# Designing a minibinder against the E. coli DUF1436 domain-containing protein

Target, DUF1436 domain-containing protein from *Escherichia coli*: MNSVKHFPVGCITEVYEYKDYFWVIEKSFQVWPDEGGPTERVALAGSLPVHCTSKDIGDVCLKALLNFNSQKPPYKPWELTELRKLFCSWVGVKNWNSFYKNARYVWVMGDNLGKVEIIPVDNCNLFPYETGINDSAIYVDNGFDSEGLGSGIFKAFKYATNHPDRKK
Starting minibinder: SKKVENLSKDPIVQKLLSLFKKVMKPKYIEEYRIGFKSWSNGMIKNHLALLFYLFKDKMSEEDIKEVEKQLEKLKKK

A model of the two together, with the target as the first chain:
């Protein structure tokens, strides 16, 4: 790994598994620069069949991490209907609940040393929202190695769950 | 395998949120205090680093040094 390579500060992407595809989501910080809030989904970086190679999913995920905070969110964070419609248009589904209740996913976070932490998510439905499965975190020493990154993603998906009725 | 405790109530995280309260709207600090209970520790750490990056220019030199100290401690959690 080159000593000058690092990820954008605070970068995160989400990789969803739904109906035999992975869906890699680019994120950015909130629309309002002097306000706080969660990061927002701003683009589909790519989609791949679940039988793709580690390098394939790693390449898409690496692109999504490097693109963190490169786009302005198209809607305000309280415009949930519009945000969900946009997301649904990326994945090609009719409604958010159908996708979200049937998806599993992982959080992928890069750091200033080029390392990546991958957190499998317990997708536990609307409220409380999803919970990170911290005990099953996957660490990738070189997030710029797409094959290693993709291998870490596959490993994290062994632990990701979907329990829409389970409380956190 | 070893259970990792959620950092939402960790004194380091609470101290960081108190420092950010000086430069952010209070409603967002309260939302983080509550919402971090549902977040992974990596997501908590990552987001606090992002907040520092975005709001550093509004902070005093003393507060910047304190945030840097606390973030370094948090990395070891």
């Amino acid at each position: 790994m080159n000593s000058v390579k690092h990820f954008p500060v605070g970068c995160i992407t989400e990789v969803y598994e739904y109906k035999d595809y992975f869906w890699v989501i680019e994120k950015s910080f909130q629309v309002w620069p002097d306000e706080g809030g969660p990061t927002e989904r701003v683009a589909l970086a790519g989609s791949l069949p679940v039988h793709c190679t580690s390098k394939d999913i790693g390449d898409v995920c690496l692109k999504a991490l490097l693109n963190f905070n490169s786009q302005k969110p198209p809607y305000k964070p309280w415009e949930l209907t519009e945000l969900r419609k946009l997301f649904c248009s990326w994945v090609g589904v009719k409604n958010w609940n159908s996708f979200y209740k049937n998806a599993r996913y992982v959080w992928v976070m890069g750091d200033n040393l080029g390392k990546v932490e991958i957190i499998p998510v317990d997708n536990c439905n609307l409220f409380p929202y999803e919970t990170g499965i911290n005990d099953s975190a996957i660490y990738v020493d070189n997030g710029f190695d797409s094959e290693g990154l993709g291998s870490g993603i596959f490993k994290a998906f062994k632990y990701a769950t979907n329990h829409p009725d389970r409380k956190k | 395998s070893k259970k990792v405790e959620n950092l939402s109530k960790d004194p380091i995280v609470q101290k960081l949120l108190s420092l950010f309260k000086k430069v952010m709207k209070p409603k967002y600090i309260e939302e983080y205090r509550i919402g971090f209970k549902s977040w992974s520790n990596g997501m908590i750490k990552n987001h606090l680093a992002l907040l520092f990056y975005l709001f550093k220019d509004k902070m005093s030199e003393e507060d910047i040094k304190e945030v840097e100290k606390q973030l370094e401690k948090l990395k070891k959690k």

## The site

The binder covers a mixed patch of the target. One part is greasy, with V9, F29 and F68. Next to it runs a loop where acidic E35 is followed by G36 and G37. Strand residues I12, W107, M109 and I119 form another face, and N134 and D135 lie at the edge.

In the starting design, helices 2 and 3 of the binder do most of the work. Y28 and Y32 on helix 2 meet the glycine loop, and K25, just before that helix, forms a salt bridge with the target's E35. On helix 3, L50, L51, L54 and H47 lie against the target's F29, M43 covers I12 and W107, and N46 hydrogen-bonds to the backbone of G10 and C11.

Structures and binding effects here are all computed; plausible as they look, none has been measured. Each trial mutates the template, meaning the best design so far, and a variant predicted to be better replaces it.

## Trial 1: Y28K/K75F

Binder Y28, on helix 2, hydrogen-bonds to the target's E35 and rests on E35 and G36. K75, on helix 4, has no lasting contact with the target. Consider Y28K/K75F. Relative to the template, the predicted affinity of this binder for the target is lowered, and by a lot. The template stays.

The model finds no dependable placement for the variant, so its new contacts can't be read. Lysine could in principle attract acidic E35, but it lacks tyrosine's broad aromatic ring, which may be what this spot misses.

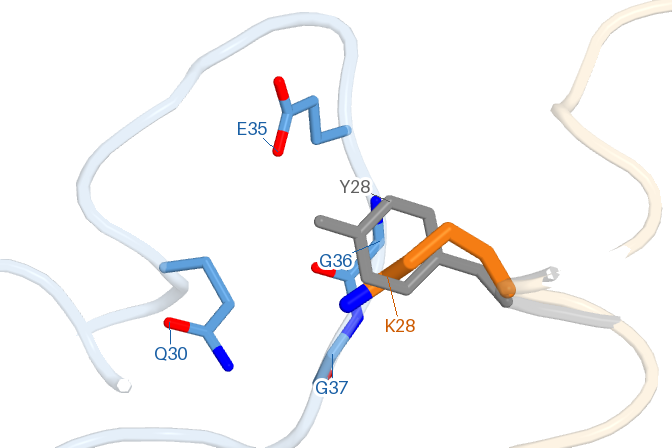
Close-up of Y28K laid onto the earlier pose, old side chain gray, new one orange, and target residues Q30, E35, G36 and G37 blue. Dashes in these pictures mark polar contacts in a single prediction; only those that persist from model to model count as bonds in the text.

## Trial 2: V4K/M43L

V4, in a loop near the binder's start, touches the target's N134 and makes a backbone hydrogen bond to D135. M43, on helix 3, covers I12 and W107. Basically, V4K/M43L pushes predicted binding far downward, and the template is kept.

No trustworthy pose comes back. Leucine is shorter than methionine and may cover the target's W107 less well, though the two mutations can't be told apart here.

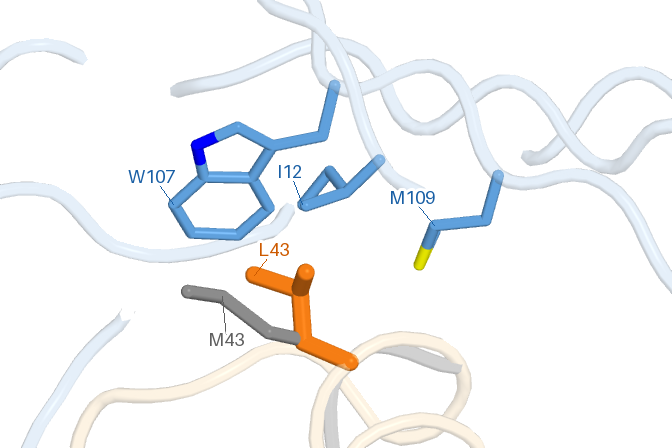
Close-up of M43L laid onto the earlier pose, with target residues I12, W107 and M109.

## Trial 3: F55H/K75T

F55, towards the end of helix 3, only grazes the target's E35, and K75 again contacts nothing. Against the template, F55H/K75T is predicted to leave the binder a poorer binder. The template doesn't change.

The new contacts are uncertain. Histidine is smaller and more polar than phenylalanine, but a contact this light explains little of the loss.

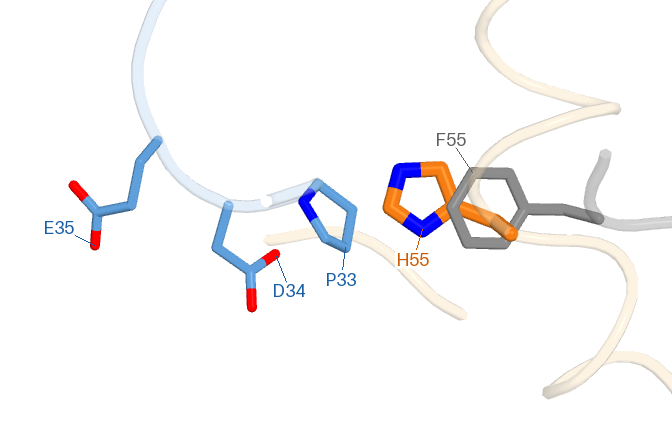
Close-up of F55H, with target residues P33, D34 and E35.

## Trial 4: K37L/F55L

This trial returns to F55 and adds K37, a helix 2 residue with no lasting target contact. The binder is altered by K37L/F55L. Its predicted grip on the target is thereby badly loosened, and the template stands.

The variant has no reliable pose. Leucine keeps the greasy character of F55 but gives up its ring. The contacts don't account for so large a drop.

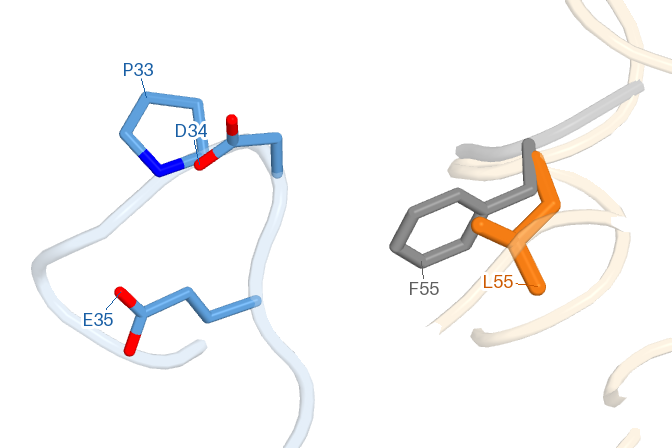
Close-up of F55L laid onto the earlier pose, with target residues P33, D34 and E35.

## Trial 5: G42L

G42 sits near the start of helix 3, where it brushes the target's M109 and E117. With no side chain of its own, it leaves space there.

log: mut=G42L vs ref=the template -> far worse (predicted). The template stays.

The model can't place the variant with confidence. As a single mutation, the result belongs to G42L alone: a bulky leucine may not find room in this template.

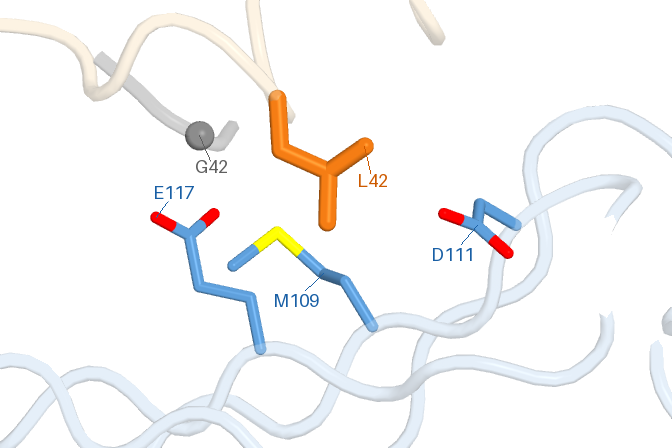
Close-up of G42L, with target residues M109, D111 and E117.

## Trial 6: Y32F/G42S

Y32, on helix 2, hydrogen-bonds to the backbone of the target's G37 and lies against that residue. G42 is the same lightly touching glycine as before. Consider Y32F/G42S. Relative to the template, the predicted affinity for the target is lowered, and the template is retained.

No firm pose is available. Phenylalanine keeps the ring but lacks the hydroxyl, so the hydrogen bond to G37 can't form; G42S may also contribute.

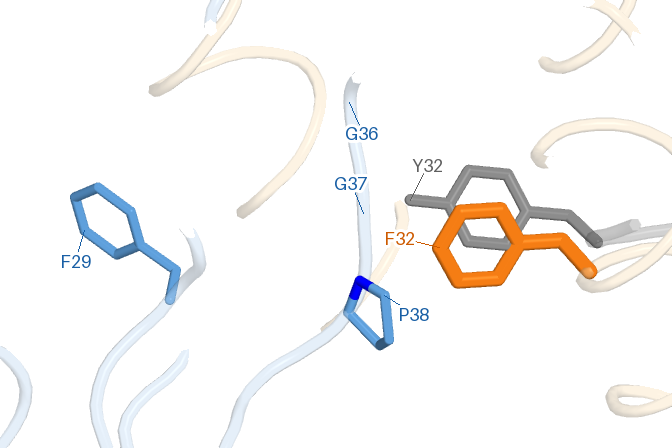
Close-up of Y32F, with target residues F29, G36, G37 and P38.

## Trial 7: Y28L/Y53L

Y28 holds the target's E35 and G36 as described, while Y53, on helix 3, touches V9. Basically, Y28L/Y53L pushes predicted binding downward. The template remains in place.

The new arrangement is unclear. Leucine at 28 has neither the ring nor the hydroxyl that tyrosine offers E35, a likely cost, though Y53L can't be ruled out as a cause.

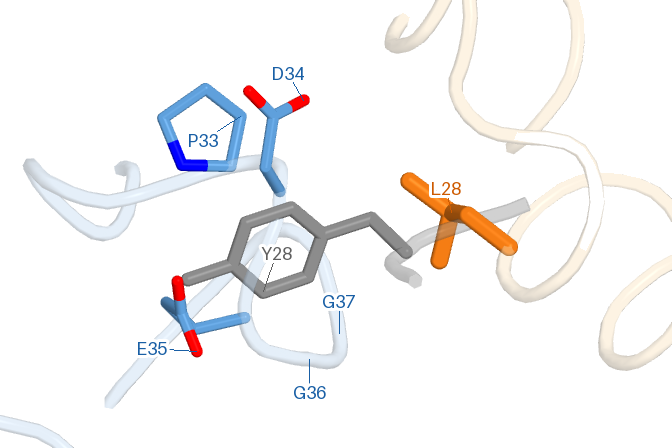
Close-up of Y28L, with target residues P33, D34, E35, G36 and G37.

## Trial 8: S38N/N46M

S38, at the end of helix 2, skims the target's E130, T131 and G132. N46, on helix 3, hydrogen-bonds through its side chain to the backbone of G10 and C11 and sits against G10 and M109. Against the template, S38N/N46M is predicted to leave the binder a much poorer binder. The template is unchanged.

The variant's pose can't be trusted. Methionine can't replace the amide's hydrogen bonds, which probably hurts, but S38N came along with it.

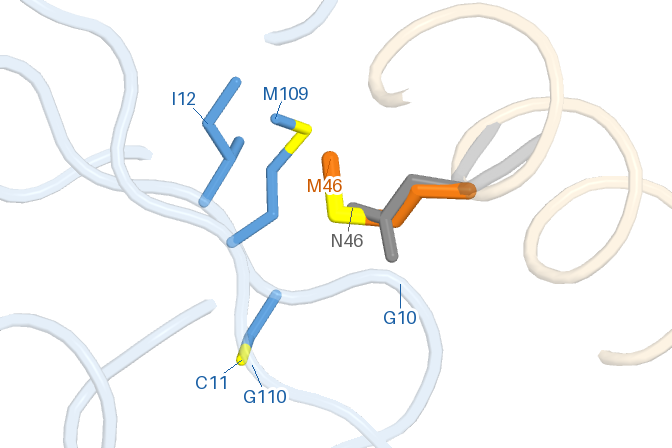
Close-up of N46M laid onto the earlier pose, with target residues G10, C11, I12, M109 and G110.

## Trial 9: Y32F

Here Y32F is tried alone, removing the hydroxyl that reaches the backbone of the target's G37. The binder is altered by Y32F. Its predicted grip on the target is thereby loosened, and the template holds.

Although the pose is again uncertain, this trial isolates the mutation. With the ring kept and only the hydroxyl gone, the lost hydrogen bond is the natural suspect.

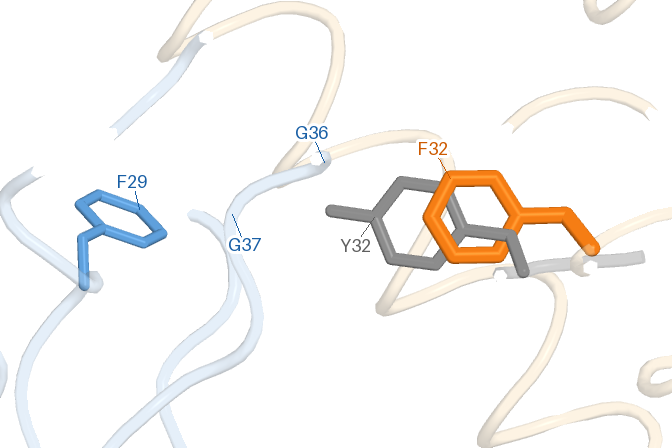
Close-up of Y32F alone, with target residues F29, G36 and G37.

## Trial 10: Y28Q/Y32L

Both helix 2 tyrosines change together: Y28, on the target's E35 and G36, and Y32, on G37.

log: mut=Y28Q/Y32L vs ref=the template -> far worse (predicted). The template stays.

No settled pose emerges. Glutamine can still hydrogen-bond but isn't aromatic, and leucine can't hydrogen-bond through its side chain. Losing both rings at once probably strips this loop of much of its cover.

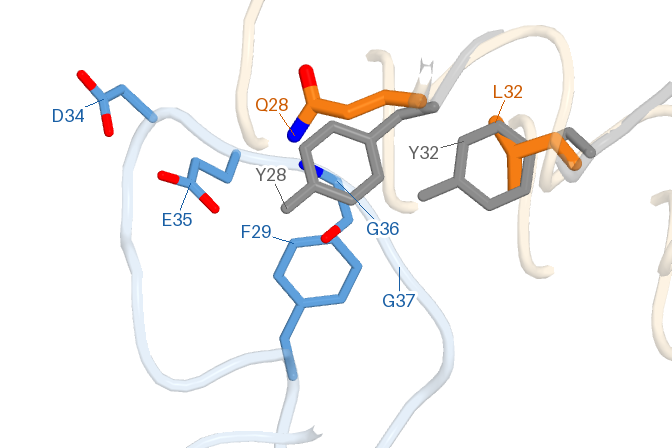
Close-up of Y28Q and Y32L laid onto the earlier pose, with target residues F29, D34, E35, G36 and G37.

## Trial 11: K3R/L51R

K3, near the binder's start, lightly meets the target's D135. L51, on helix 3, lies against F29. Consider K3R/L51R. Relative to the template, the predicted affinity for the target is strongly lowered, so the template is kept.

The model offers no clear pose. K3R preserves the charge, whereas L51R puts a charge against greasy F29, the likelier source of trouble.

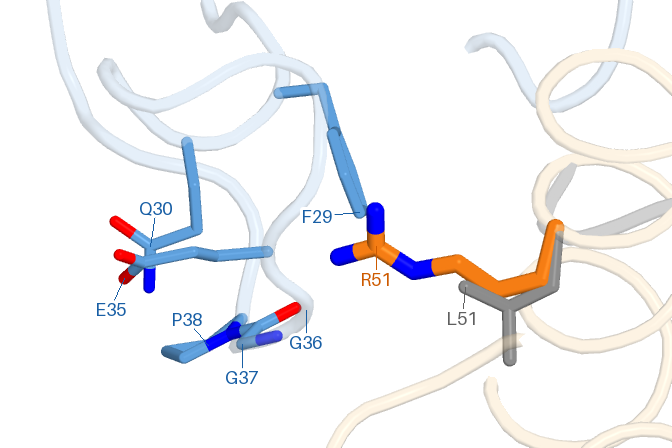
Close-up of L51R laid onto the earlier pose, with target residues F29, Q30, E35, G36, G37 and P38.

## Trial 12: G35R/G42L

G42L returns, now with G35R. G35 is on helix 2 and has no lasting target contact, while G42 brushes the target's M109 and E117. Basically, G35R/G42L pushes predicted binding upward, and this variant becomes the template.

R35 forms a salt bridge with the target's E130, and L42 rests on M109 and E117. M24 gains contact with G36 and S38 with T131 and G132, while V4 and N41 lose their backbone hydrogen bonds. Since G42L alone was predicted to do harm, its effect seems to depend on R35, perhaps through that charge pairing.

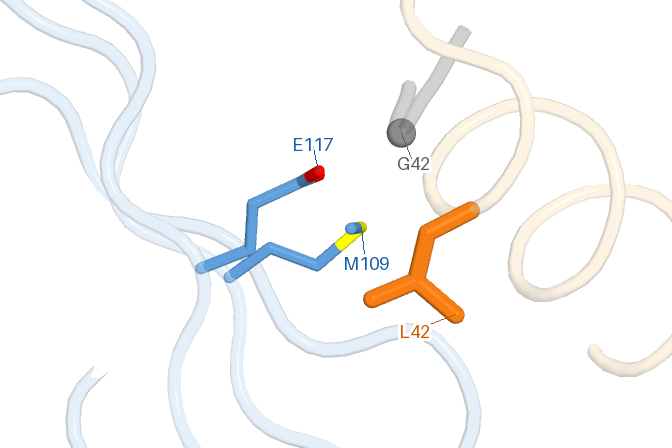
Close-up of G42L, with target residues M109 and E117.

## Trial 13: K25H/Y28N

K25 pairs its charge with the target's E35 and shares a backbone hydrogen bond with D34. Y28 covers E35, G36, G37 and P77. Against the template, K25H/Y28N is predicted to leave the binder a much poorer binder. The template stays.

No secure pose results. Histidine is usually mostly uncharged at neutral pH, so it would answer E35 more weakly, and asparagine lacks tyrosine's ring. The shares of the two can't be separated.

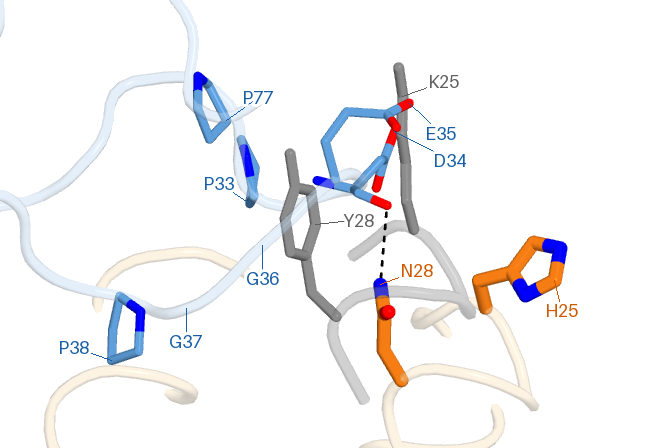
Close-up of K25H and Y28N, with target residues P33, D34, E35, G36, G37, P38 and P77.

## Trial 14: M24E/L51V

M24, in the loop before helix 2, touches the target's G36, and L51 lies against F29. The binder is altered by M24E/L51V. Its predicted grip on the target is thereby greatly loosened, and the template remains.

The new contacts can't be resolved. M24E brings a negative charge close to the target's acidic D34 and E35, which may repel it; valine's smaller size at 51 could also matter.

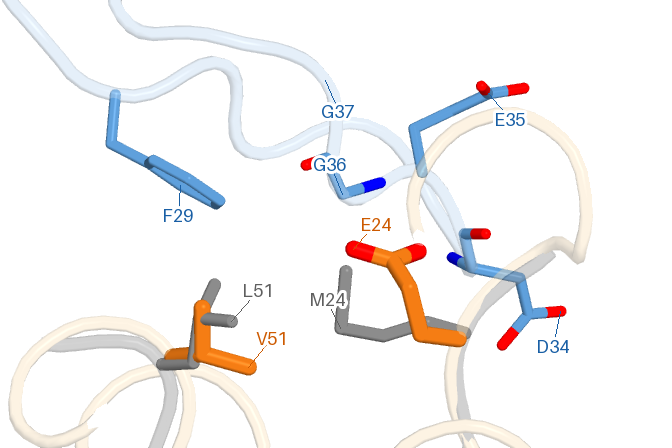
Close-up of M24E and L51V laid onto the earlier pose, with target residues F29, D34, E35, G36 and G37.

## Trial 15: M43R

M43, on helix 3, now covers the target's W107 and M109.

log: mut=M43R vs ref=the template -> better (predicted). The variant becomes the new template.

R43 rests on I12, W107 and M109, while S40, L42 and N46 each give up a contact. Arginine's long carbon stem can plausibly maintain the greasy contact, but the contacts don't show why the prediction improves.

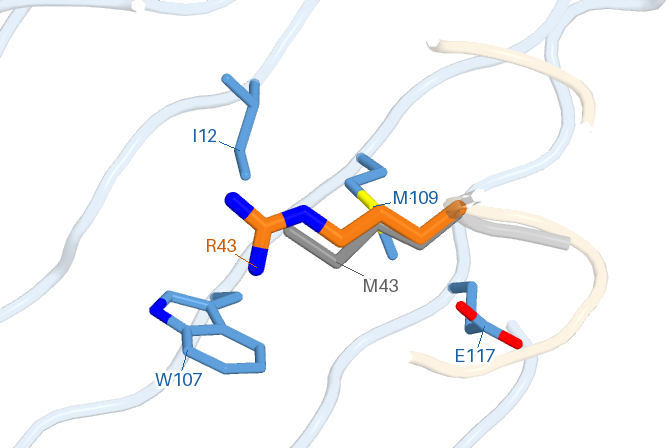
Close-up of M43R, with target residues I12, W107, M109 and E117.

## Trial 16: F52L/Y53E

F52, on helix 3, has no lasting target contact, and its neighbor Y53 touches V9. Consider F52L/Y53E. Relative to the template, the predicted affinity for the target is raised, and the variant is carried forward.

E53 still touches V9, L52 contacts nothing, and L54 gains V31. That small gain hardly explains the result, and neither mutation can be credited alone.

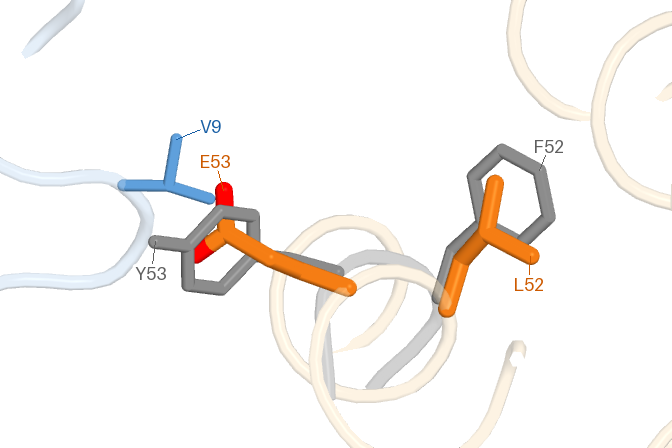
Close-up of F52L and Y53E, with target residue V9.

## Trial 17: Y28A/L50V

Y28 hydrogen-bonds to the target's E35 and covers it along with G36 and G37. L50, on helix 3, fills the space among V9, G10, F29 and F68. Basically, Y28A/L50V pushes predicted binding far downward, so the template stays.

This time the pose is readable. A28 just grazes E35, and V50 keeps V9, G10 and F29 but loses F68. Both side chains are smaller than those they replace, which fits the lost contact.

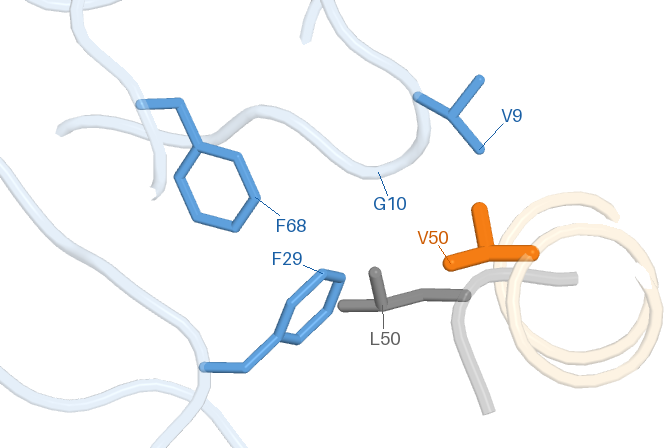
Close-up of L50V, with target residues V9, G10, F29 and F68.

## Trial 18: L42F/E68Q

L42, the leucine introduced earlier, now touches only the target's E117. E68, on helix 4, touches nothing. Against the template, L42F/E68Q is predicted to leave the binder a better binder, and it becomes the template.

F42 reaches M109, G110, D111, K115, V116, E117 and Y139, and N46 gains D111. S38 loses T131 and G132, and W39 loses W107. The larger aromatic ring probably accounts for the wider contact, though E68Q came with it.

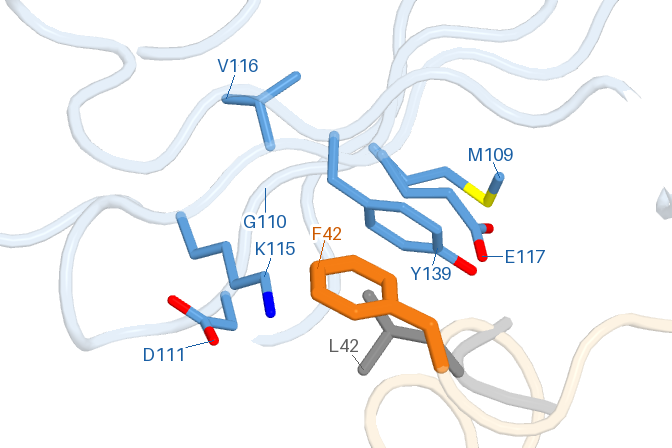
Close-up of L42F, with target residues M109, G110, D111, K115, V116, E117 and Y139.

## The overall best

The variant from trial 18 is the best of the series, predicted to bind far better than the starting design. It carries G35R, G42F, M43R, F52L, Y53E and E68Q.

Final design: SKKVENLSKDPIVQKLLSLFKKVMKPKYIEEYRIRFKSWSNFRIKNHLALLLELFKDKMSEEDIKEVQKQLEKLKKK

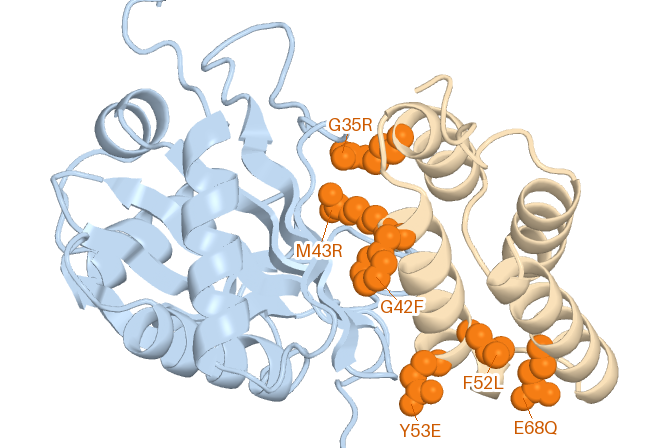
The whole final complex, target pale blue and binder pale orange, with the side chains that differ from the start as orange spheres.

## What this target wants from a binder

The predictions favor an aromatic, hydrogen-bonding residue at binder position 28, facing the target's E35, G36 and G37. Lysine, leucine, glutamine, asparagine and alanine all lose there, though always alongside another mutation. Tyrosine is also favored at 32, where removing the hydroxyl alone is enough to weaken the starting design, even though Y32 isn't among the final design's main contacts. K25 suits acidic E35, and new negative charge near that loop looks risky.

Helix 3 should present greasy side chains to the target's F29, V9 and F68. L50, L51 and L54 do this in the final design; trials that shrink L50 or L51, or charge L51, fare badly, but never in isolation. N46 is best left polar, with the same caution.

Position 42 depends on its surroundings. Leucine fails alone in the starting design but succeeds with G35R, and the phenylalanine that follows spreads across the strands around M109 and E117. At 43, a long arginine is favored by a trial of its own. Changes away from the interface, such as F52L and E68Q, are best treated as unproven passengers.